Designing a nanobody against a Cro/CI family transcriptional regulator

An aspartate on one of the target's helices offers a negative charge, flanked by leucine and alanine, with a loop asparagine close by. The target is a Cro/CI family transcriptional regulator, and the binder is a nanobody. Every structure and outcome here is a computed prediction, not a laboratory measurement.

Target sequence: MSTPEKAFAKAVKLAGSKSALAKKLEITPWALSKWNPERIPDDRCLAIEDLTNGEVKAEELRPDINWIYVRAMKNSSSQVI

Starting nanobody: QVQLVESGGGLVQAGGSLRLSCAASGSISSLNRKGWYRQAPGKERELVAAIISDGSTKYADSVKGRFTISRDNAKNTVYLQMNSLKPEDTAVYYCNFRIWRPVGGSLVLNNYWGKGTPVTVSS

In silico complex, binder last:
């Protein structure tokens, strides 16, 4: 099992089930079932990190992504009016 | 549009207690993480406590057993009860609301910070 796949499985276990994780993400279990656990988009990785209170890190879900850059970009674009 | 207002900081003697409050003006989605961070002079801002939508909490090791985060979702308010305060707890305390919103098939983070409330713990 790949490192991203293991990190996603940890997020499912922390939520209790895939259905529980889907509920926390405000999507249907069917939508979650379509995800590729090895290529979760960056926004979803960061949301999972928040939803697990940091127990699953975005860096673990997608170690191939430059998270220093992504987090800097997200902080800039999060300024509201 | 969300603004956060902290209150409850101040000067307290070691061993004392303070209760911080942070109220949000505006609409808050249910997909969020709320927390308290602190920054002492010359140091980086650090997480103190966080609470997520299902009520689960996380604490920095240095405050476990002494600080308690709680919330009132009806009032869009988060609290930090700080007991057994120590001089090393001296910092500016900031509340933080991380709110995720669906936009065009993606999730967008709206990351809000309060202005900060100073806490000074004298020995």
């Amino acid at each position: 099992m790949s490192t991203p796949e293991k990190a996603f499985a940890k997020a499912v276990k922390l939520a209790g089930s895939k259905s529980a994780l889907a509920k926390k993400l405000e999507i249907t279990p069917w939508a979650l079932s379509k995800w590729n656990p090895e290529r979760i988009p960056d926004d979803r990785c960061l949301a999972i990190e928040d939803l697990t209170n940091g127990e699953v890190k975005a860096e673990e879900l997608r170690p191939d992504i430059n998270w220093i850059y992504v987090r800097a970009m997200k902080n800039s674009s999060s300024q509201v009016i | 549009q969300v603004q956060l207002v902290e209150s409850g900081g101040g000067l307290v003697q070691a061993g004392g207690s303070l209760r911080l409050s942070c109220a949000a003006s505006g609409s808050i989605s249910s997909l969020n993480r709320k927390g308290w961070y602190r920054q002492a002079p010359g140091k980086e801002r650090e997480l103190v406590a966080a609470i997520i939508s299902d009520g689960s909490t996380k604490y920095a090791d240095s405050v476990k057993g002494r600080f308690t985060i709680s919330r009132d979702n009806a009032k869009n308010t988060v609290y930090l009860q700080m007991n057994s305060l120590k001089p090393e707890d001296t910092a500016v305390y900031y509340c933080n609301f991380r709110i995720w919103r669906p936009v065009g098939g993606s999730l967008v983070l709206n990351n809000y910070w309060g202005k900060g409330t100073p806490v000074t713990v004298s020995s």

Numbering runs sequentially along each chain rather than following an antibody scheme. The aspartate is target Asp50, met by the binder's Arg33 in CDR1 and Arg98 and Trp100 in CDR3. All substitutions are in the binder. Each mutant is made from, and compared with, the baseline: the best design so far.

Q: How do p.Arg33Lys, p.Ser53Gly, p.Arg98Lys and p.Gly105Asp together change predicted affinity?

A: They probably lower it sharply, and no reliable pose emerges. In the baseline, both arginines lie against target Asp50, Arg98 forming a salt bridge and Arg33 also hydrogen-bonding to target Asn53. Binder Ser53 has no steady contact, while the Gly105 backbone bonds to target Arg44. Lysine keeps arginine's charge but lacks its flat, multi-donor tip, which may matter, though none of the four is tested alone.

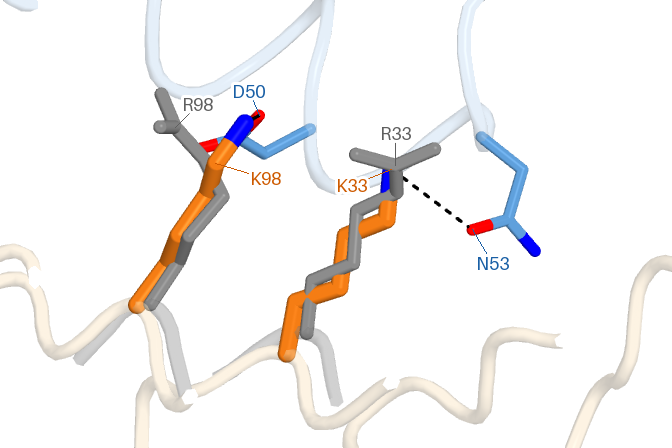
Binder p.Arg33Lys and p.Arg98Lys beside target Asp50 and Asn53, with old side chains gray, new ones orange and target residues blue. Here and below, any dashes link polar atoms that lie close in one sampled model; a bond that most other predictions lack is treated as absent in the text.

Q: Can you tell me whether p.Asn111Ser in CDR3 damages the interface?

A: Yes, predicted binding suffers. Asparagine grazes target Asn75 and Ser78, and serine grazes Ser78 and Gln79. Such faint contacts do not explain the loss.

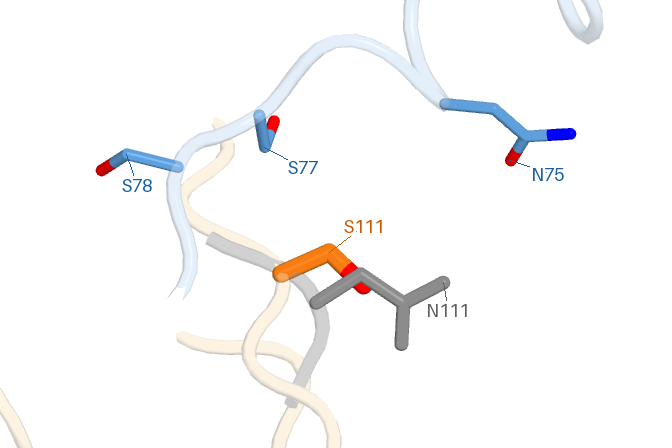
Binder p.Asn111Ser near target Asn75, Ser77 and Ser78.

Q: Does p.Ala50Lys in CDR2 improve binding?

A: No, predicted binding is far worse, with no dependable pose. Alanine only brushes target Asn53, and a long, charged side chain may be hard to accommodate there.

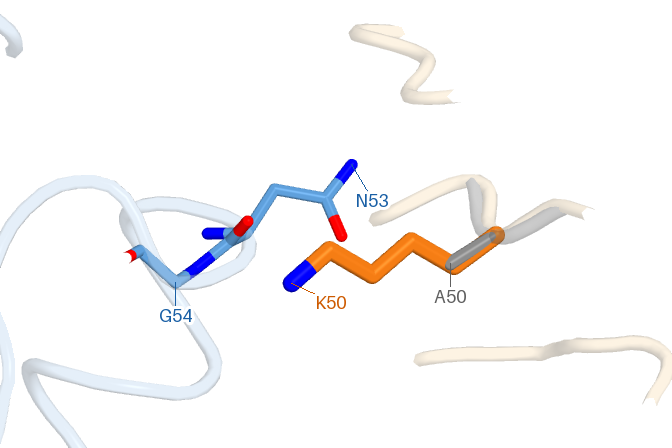
Binder p.Ala50Lys, overlaid on the baseline pose, near target Asn53 and Gly54.

Q: Please tell me, do p.Leu31Val and p.Ala50Gln improve or spoil binding?

A: They are predicted to spoil it badly, leaving the pose uncertain. Leu31 in CDR1 rests against target Leu25, Glu26 and Leu51, with a backbone hydrogen bond to Glu26. Valine may fall short of the leucines, or glutamine, like lysine, may be too long beside target Asn53.

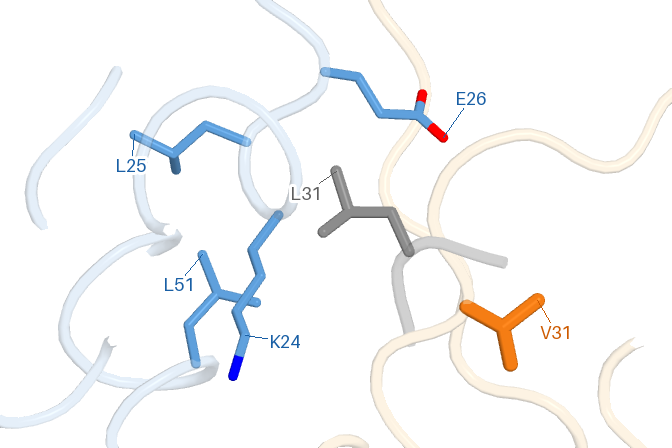
Binder p.Leu31Val near target Lys24, Leu25, Glu26 and Leu51.

Q: How do p.Ser30Met and p.Leu31Phe in CDR1 change predicted affinity?

A: They probably lower it greatly, and the binder finds no convincing placement. Methionine lacks the hydroxyl with which Ser30 can bond to target Glu26. Phenylalanine stays hydrophobic but may be too bulky against target Leu25 and Leu51. Either could be responsible.

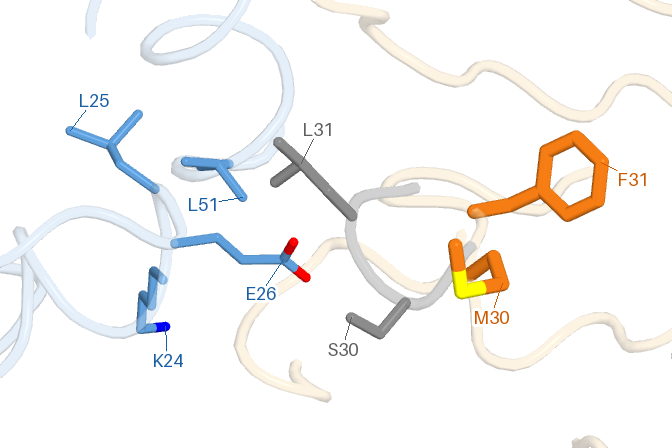
Binder p.Ser30Met and p.Leu31Phe, overlaid on the baseline pose, near target Leu25, Glu26 and Leu51.

Q: Can you tell me whether p.Ala50Pro and p.Ser56Gly in CDR2 damage the interface?

A: No, predicted binding benefits, and both enter the baseline. The old residues only skim target Asn53, whereas Pro50 packs against it and Gly56 makes a backbone hydrogen bond to it. Binder Arg33 also gains a salt bridge to target Asp50, and binder Lys58 one to target Glu55. Compact proline and flexible glycine may let CDR2 settle closer, although their separate contributions are unknown.

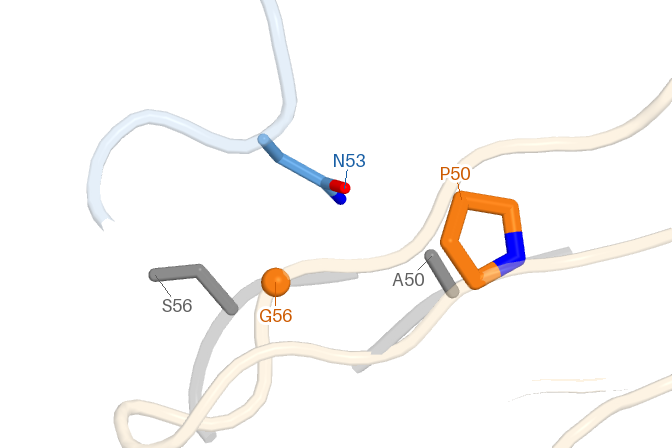
Binder p.Ala50Pro and p.Ser56Gly beside target Asn53.

Q: Does p.Leu107Phe in CDR3 improve binding?

A: Yes, predicted binding improves, and the substitution is carried forward. Leucine's main contact is a backbone hydrogen bond to target Asp43. Phenylalanine keeps it and adds packing against target Leu25, Trp35, Asp43, Arg44 and Ala47. The pose shifts, and binder Pro102 comes to rest on target Glu26. The broad ring seems to fill a partly hydrophobic hollow that leucine leaves open.

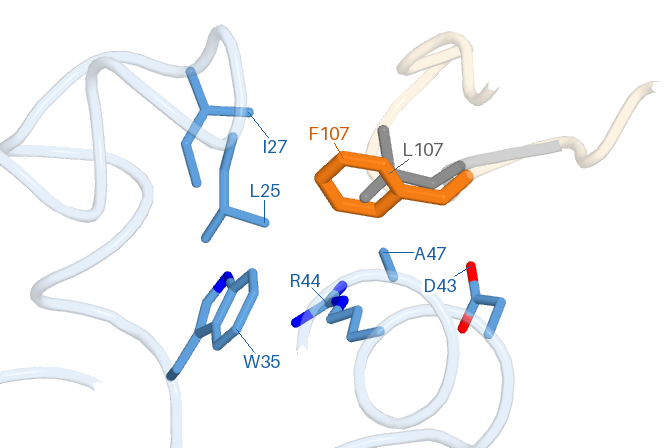
Binder p.Leu107Phe among target Leu25, Ile27, Trp35, Asp43, Arg44 and Ala47.

Q: Please tell me, do p.Leu31Arg, p.Thr57Val, p.Leu109Phe and p.Asn111Gly improve or spoil binding?

A: They are expected to spoil it severely, and no trustworthy pose remains. Binder Thr57, Leu109 and Asn111 have little or no target contact. Arginine at 31 puts a charge where leucine meets target Leu25 and Leu51, making it a plausible but unproven cause.

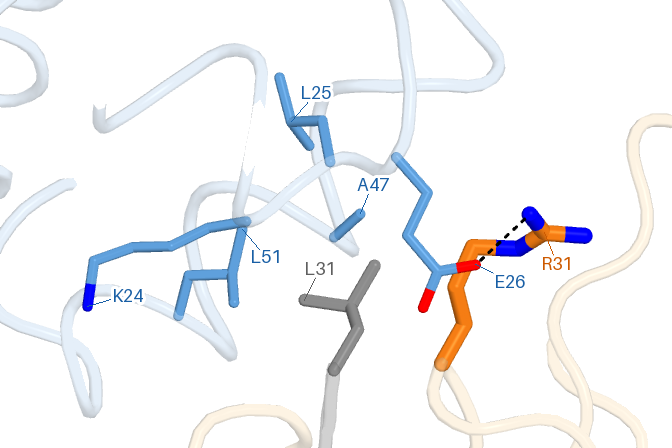
Binder p.Leu31Arg near target Leu25, Glu26 and Leu51.

Q: How do p.Ile52Thr in CDR2 and p.Gly105Glu in CDR3 change predicted affinity?

A: They probably lower it. Threonine still lies against target Asn53, and glutamate keeps glycine's backbone bond to target Arg44. With the same partners retained, the contacts offer no clear explanation.

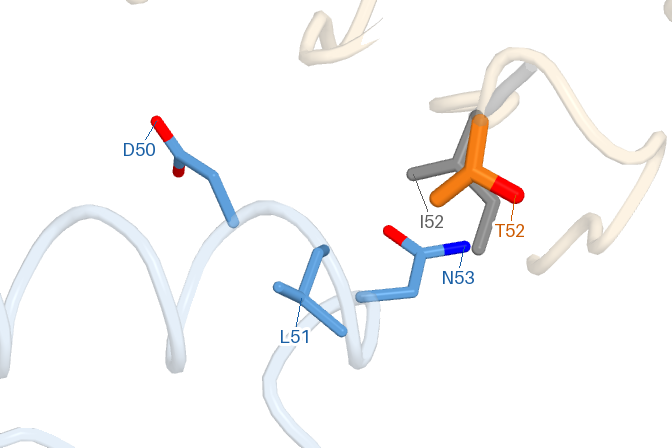
Binder p.Ile52Thr near target Asp50, Leu51 and Asn53.

Q: Can you tell me whether p.Ser106His and p.Leu109Asn in CDR3 damage the interface?

A: Yes, predicted binding suffers heavily, and the pose becomes unreliable. Ser106 only grazes target Asp43, and Leu109 has no steady partner, so lost contacts do not account for this. The pair may disturb the loop that presents binder Trp100 and Phe107.

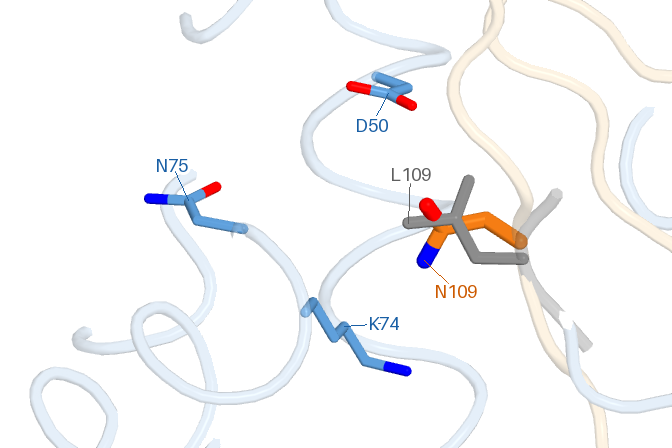
Binder p.Leu109Asn with target Asp50, Lys74 and Asn75.

Q: Does p.Pro102Leu in CDR3 improve binding?

A: No, it is predicted to be roughly neutral, so the baseline stands. Proline lies against target Glu26, while leucine only brushes Glu26 and Ile27. The backbone bond from binder Gly105 to target Arg44 also disappears, suggesting that neither contact is essential.

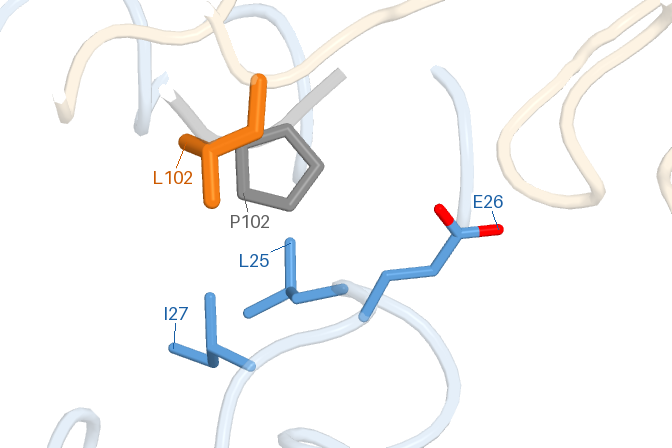
Binder p.Pro102Leu near target Leu25, Glu26 and Ile27.

Q: Please tell me, does p.Ile52Thr alone improve or spoil binding?

A: It is predicted to spoil it. Both residues contact target Asn53, but threonine is smaller and more polar, so it may cover that residue less well. This substitution could account for the earlier loss alongside p.Gly105Glu.

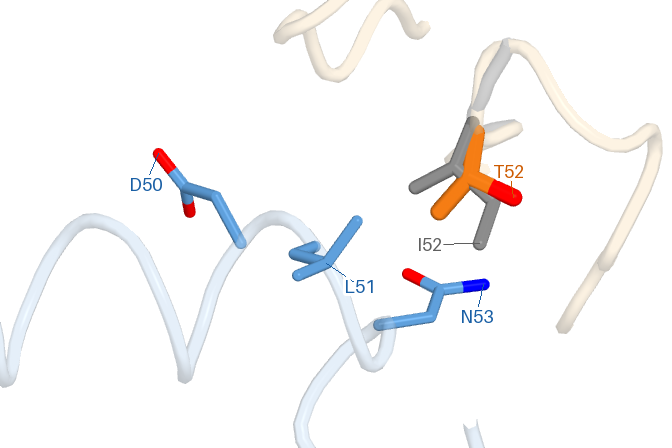
Binder p.Ile52Thr beside target Asp50, Leu51 and Asn53.

Q: How do p.Pro102Leu, p.Gly105Glu, p.Asn110His and p.Asn111Asp in CDR3 change predicted affinity?

A: They probably raise it, and all four join the baseline. The contacts do not show why. Leu102 loosens the contact with target Glu26, and Glu105 trades a backbone bond to target Arg44 for a light touch on Asp43 and Arg44. Position 110 still has no steady partner, and position 111 now grazes target Ser77 instead of Asn75 and Ser76. Binder Arg33 even loses its bond to target Asn53. Altered loop shape or charge may help, but no single substitution can take the credit.

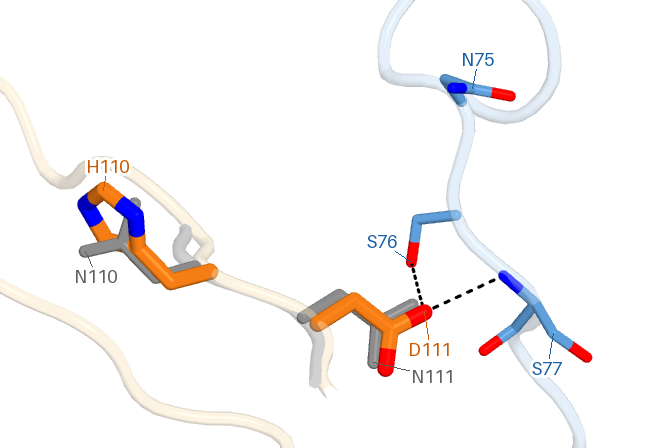
Binder p.Asn110His and p.Asn111Asp near target Asn75, Ser76 and Ser77.

Q: Can you tell me whether p.Arg33Tyr and p.Ile52Leu damage the interface?

A: Yes, predicted binding suffers greatly, with no credible pose. Arg33 forms a salt bridge with target Asp50 and bonds to the backbone of target Gln79, and uncharged tyrosine cannot replace the bridge. Leucine also changes the branching where Ile52 meets target Asn53, so the blame may be shared.

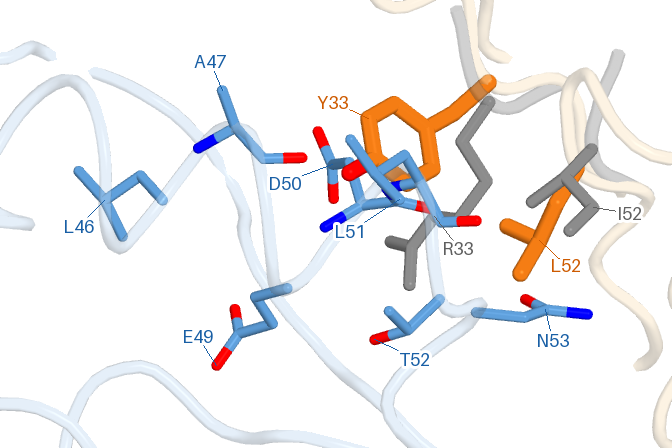
Binder p.Arg33Tyr and p.Ile52Leu, overlaid on the baseline pose, near target Asp50, Leu51 and Asn53.

Q: Does p.Phe107Leu improve binding?

A: No, predicted binding is far worse. Leucine keeps the backbone bond to target Asp43 and contacts Asp43 and Arg44, but it gives up Leu25, Trp35 and Ala47. This reversal supports the inference that the ring's reach across the hollow is what counts.

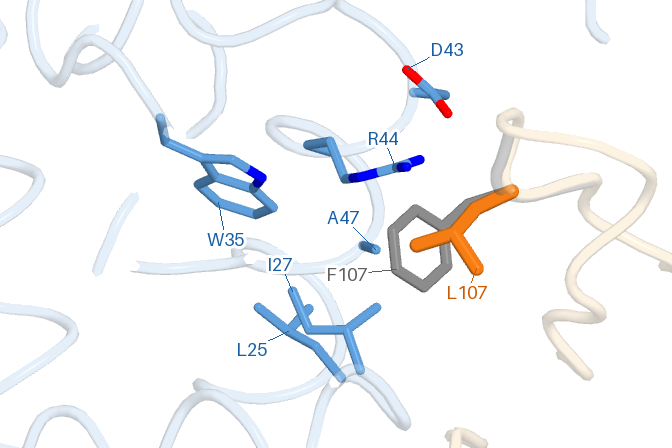
Binder p.Phe107Leu among target Leu25, Trp35, Asp43, Arg44 and Ala47.

Q: Please tell me, do p.Ser29Gly in CDR1 and p.Asp111Phe in CDR3 improve or spoil binding?

A: They are expected to spoil it. Position 29 skims target Glu26 either way. Where Asp111 grazes target Ser77, Phe111 lies against Asn75 and forms a backbone bond with Ser76. The pose shifts, and binder Arg33 gains bonds to target Asn53. However, binder Leu31 loses its bond to target Glu26, and binder Arg33 and Tyr37 lose target Gln79. The new contacts apparently fail to repay these losses.

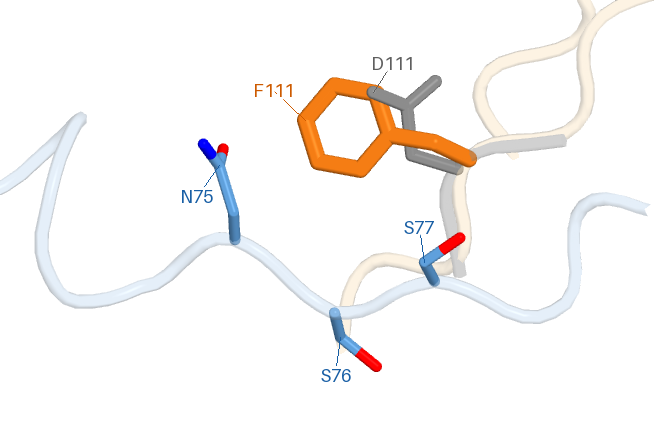
Binder p.Asp111Phe near target Asn75, Ser76 and Ser77.

Q: How does p.Tyr59Leu in CDR2 change predicted affinity?

A: It probably lowers it. Tyrosine just touches target Ile81, while leucine has no steady contact. The pose shifts, and binder Arg33, Tyr37 and Arg45 all lose their hold on target Gln79. Tyrosine may therefore help indirectly, by supporting the surface that receives the target's C-terminal tail.

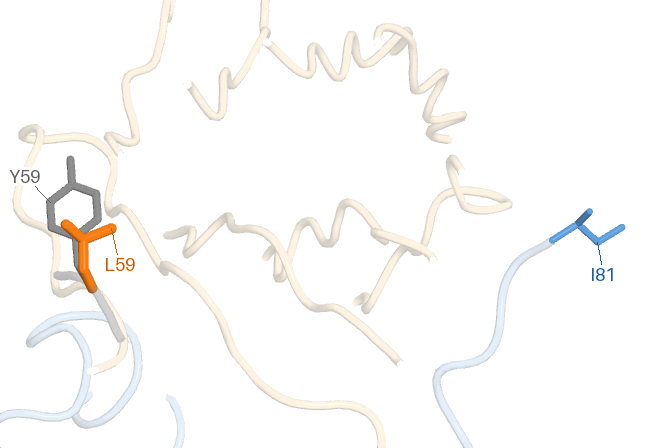
Binder p.Tyr59Leu near target Ile81.

Q: Can you tell me whether p.Ser30Arg, p.Leu31Glu, p.Thr57Tyr and p.Arg98Tyr damage the interface?

A: Yes, predicted binding suffers severely, and no pose is convincing. Thr57 only brushes target Asn53, but the others are well engaged. Ser30 hydrogen-bonds to target Glu26, Leu31 covers target Leu25 and Leu51, and Arg98 forms a salt bridge with target Asp50. Placing a charge on the leucines and removing that bridge are both plausible causes.

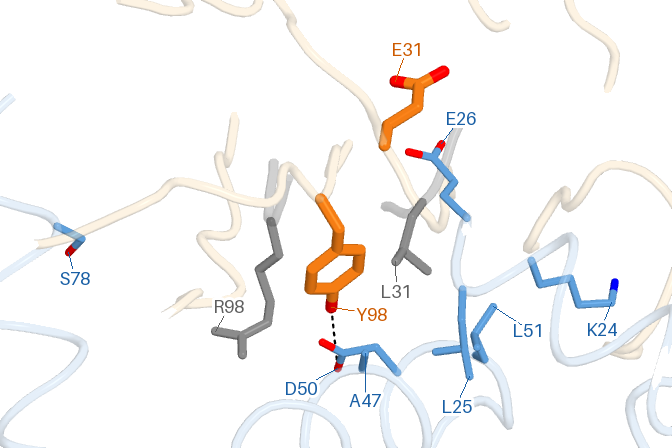
Binder p.Leu31Glu and p.Arg98Tyr near target Leu25, Glu26, Asp50 and Leu51.

The best design overall carries p.Ala50Pro, p.Ser56Gly, p.Pro102Leu, p.Gly105Glu, p.Leu107Phe, p.Asn110His and p.Asn111Asp. It is predicted to bind far better than the starting nanobody, and its interface is modelled with confidence.

Final nanobody: QVQLVESGGGLVQAGGSLRLSCAASGSISSLNRKGWYRQAPGKERELVAPIISDGGTKYADSVKGRFTISRDNAKNTVYLQMNSLKPEDTAVYYCNFRIWRLVGESFVLHDYWGKGTPVTVSS

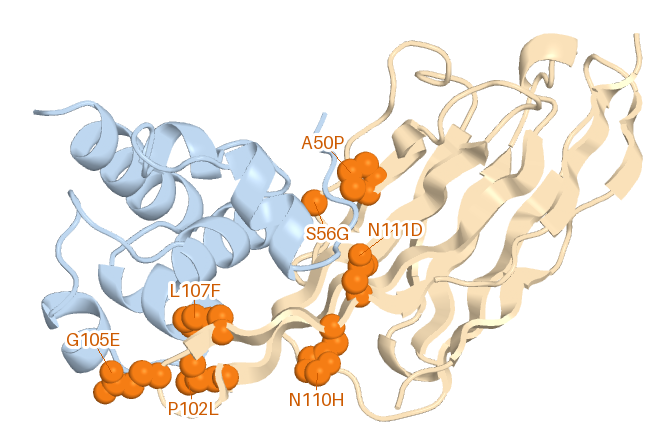
The whole final complex, with the target pale blue, the binder pale orange and side chains that differ from the start as orange spheres.

So what does this target want? The predictions favor arginines at binder positions 33 and 98, plus a hydrogen-bonding Trp100, around target Asp50. They most clearly favor phenylalanine over leucine at binder 107, reaching target Leu25, Trp35 and Ala47. They also favor binder Leu31 against target Leu25 and Leu51, with a small polar Ser30 for target Glu26.

Around target Asn53, the favored binder residues are compact Pro50, hydrophobic Ile52 and Gly56, while binder Asp54 and Lys58 pair with the opposite charges of target Lys24 and Glu55. The target's tail, from Ser77 to Ile81, is modelled against binder framework residues Tyr37, Arg45, Leu47 and Trp113, apparently with help from Tyr59.

The predictions argue against lysine at binder 50, threonine at 52, and leucine at 59 or 107. Every mutant that replaces Leu31, Arg33 or Arg98 also fares far worse, though always with other substitutions present. Binder position 102 tolerates change, but light contact is no guarantee of freedom, as positions 59 and 111 show.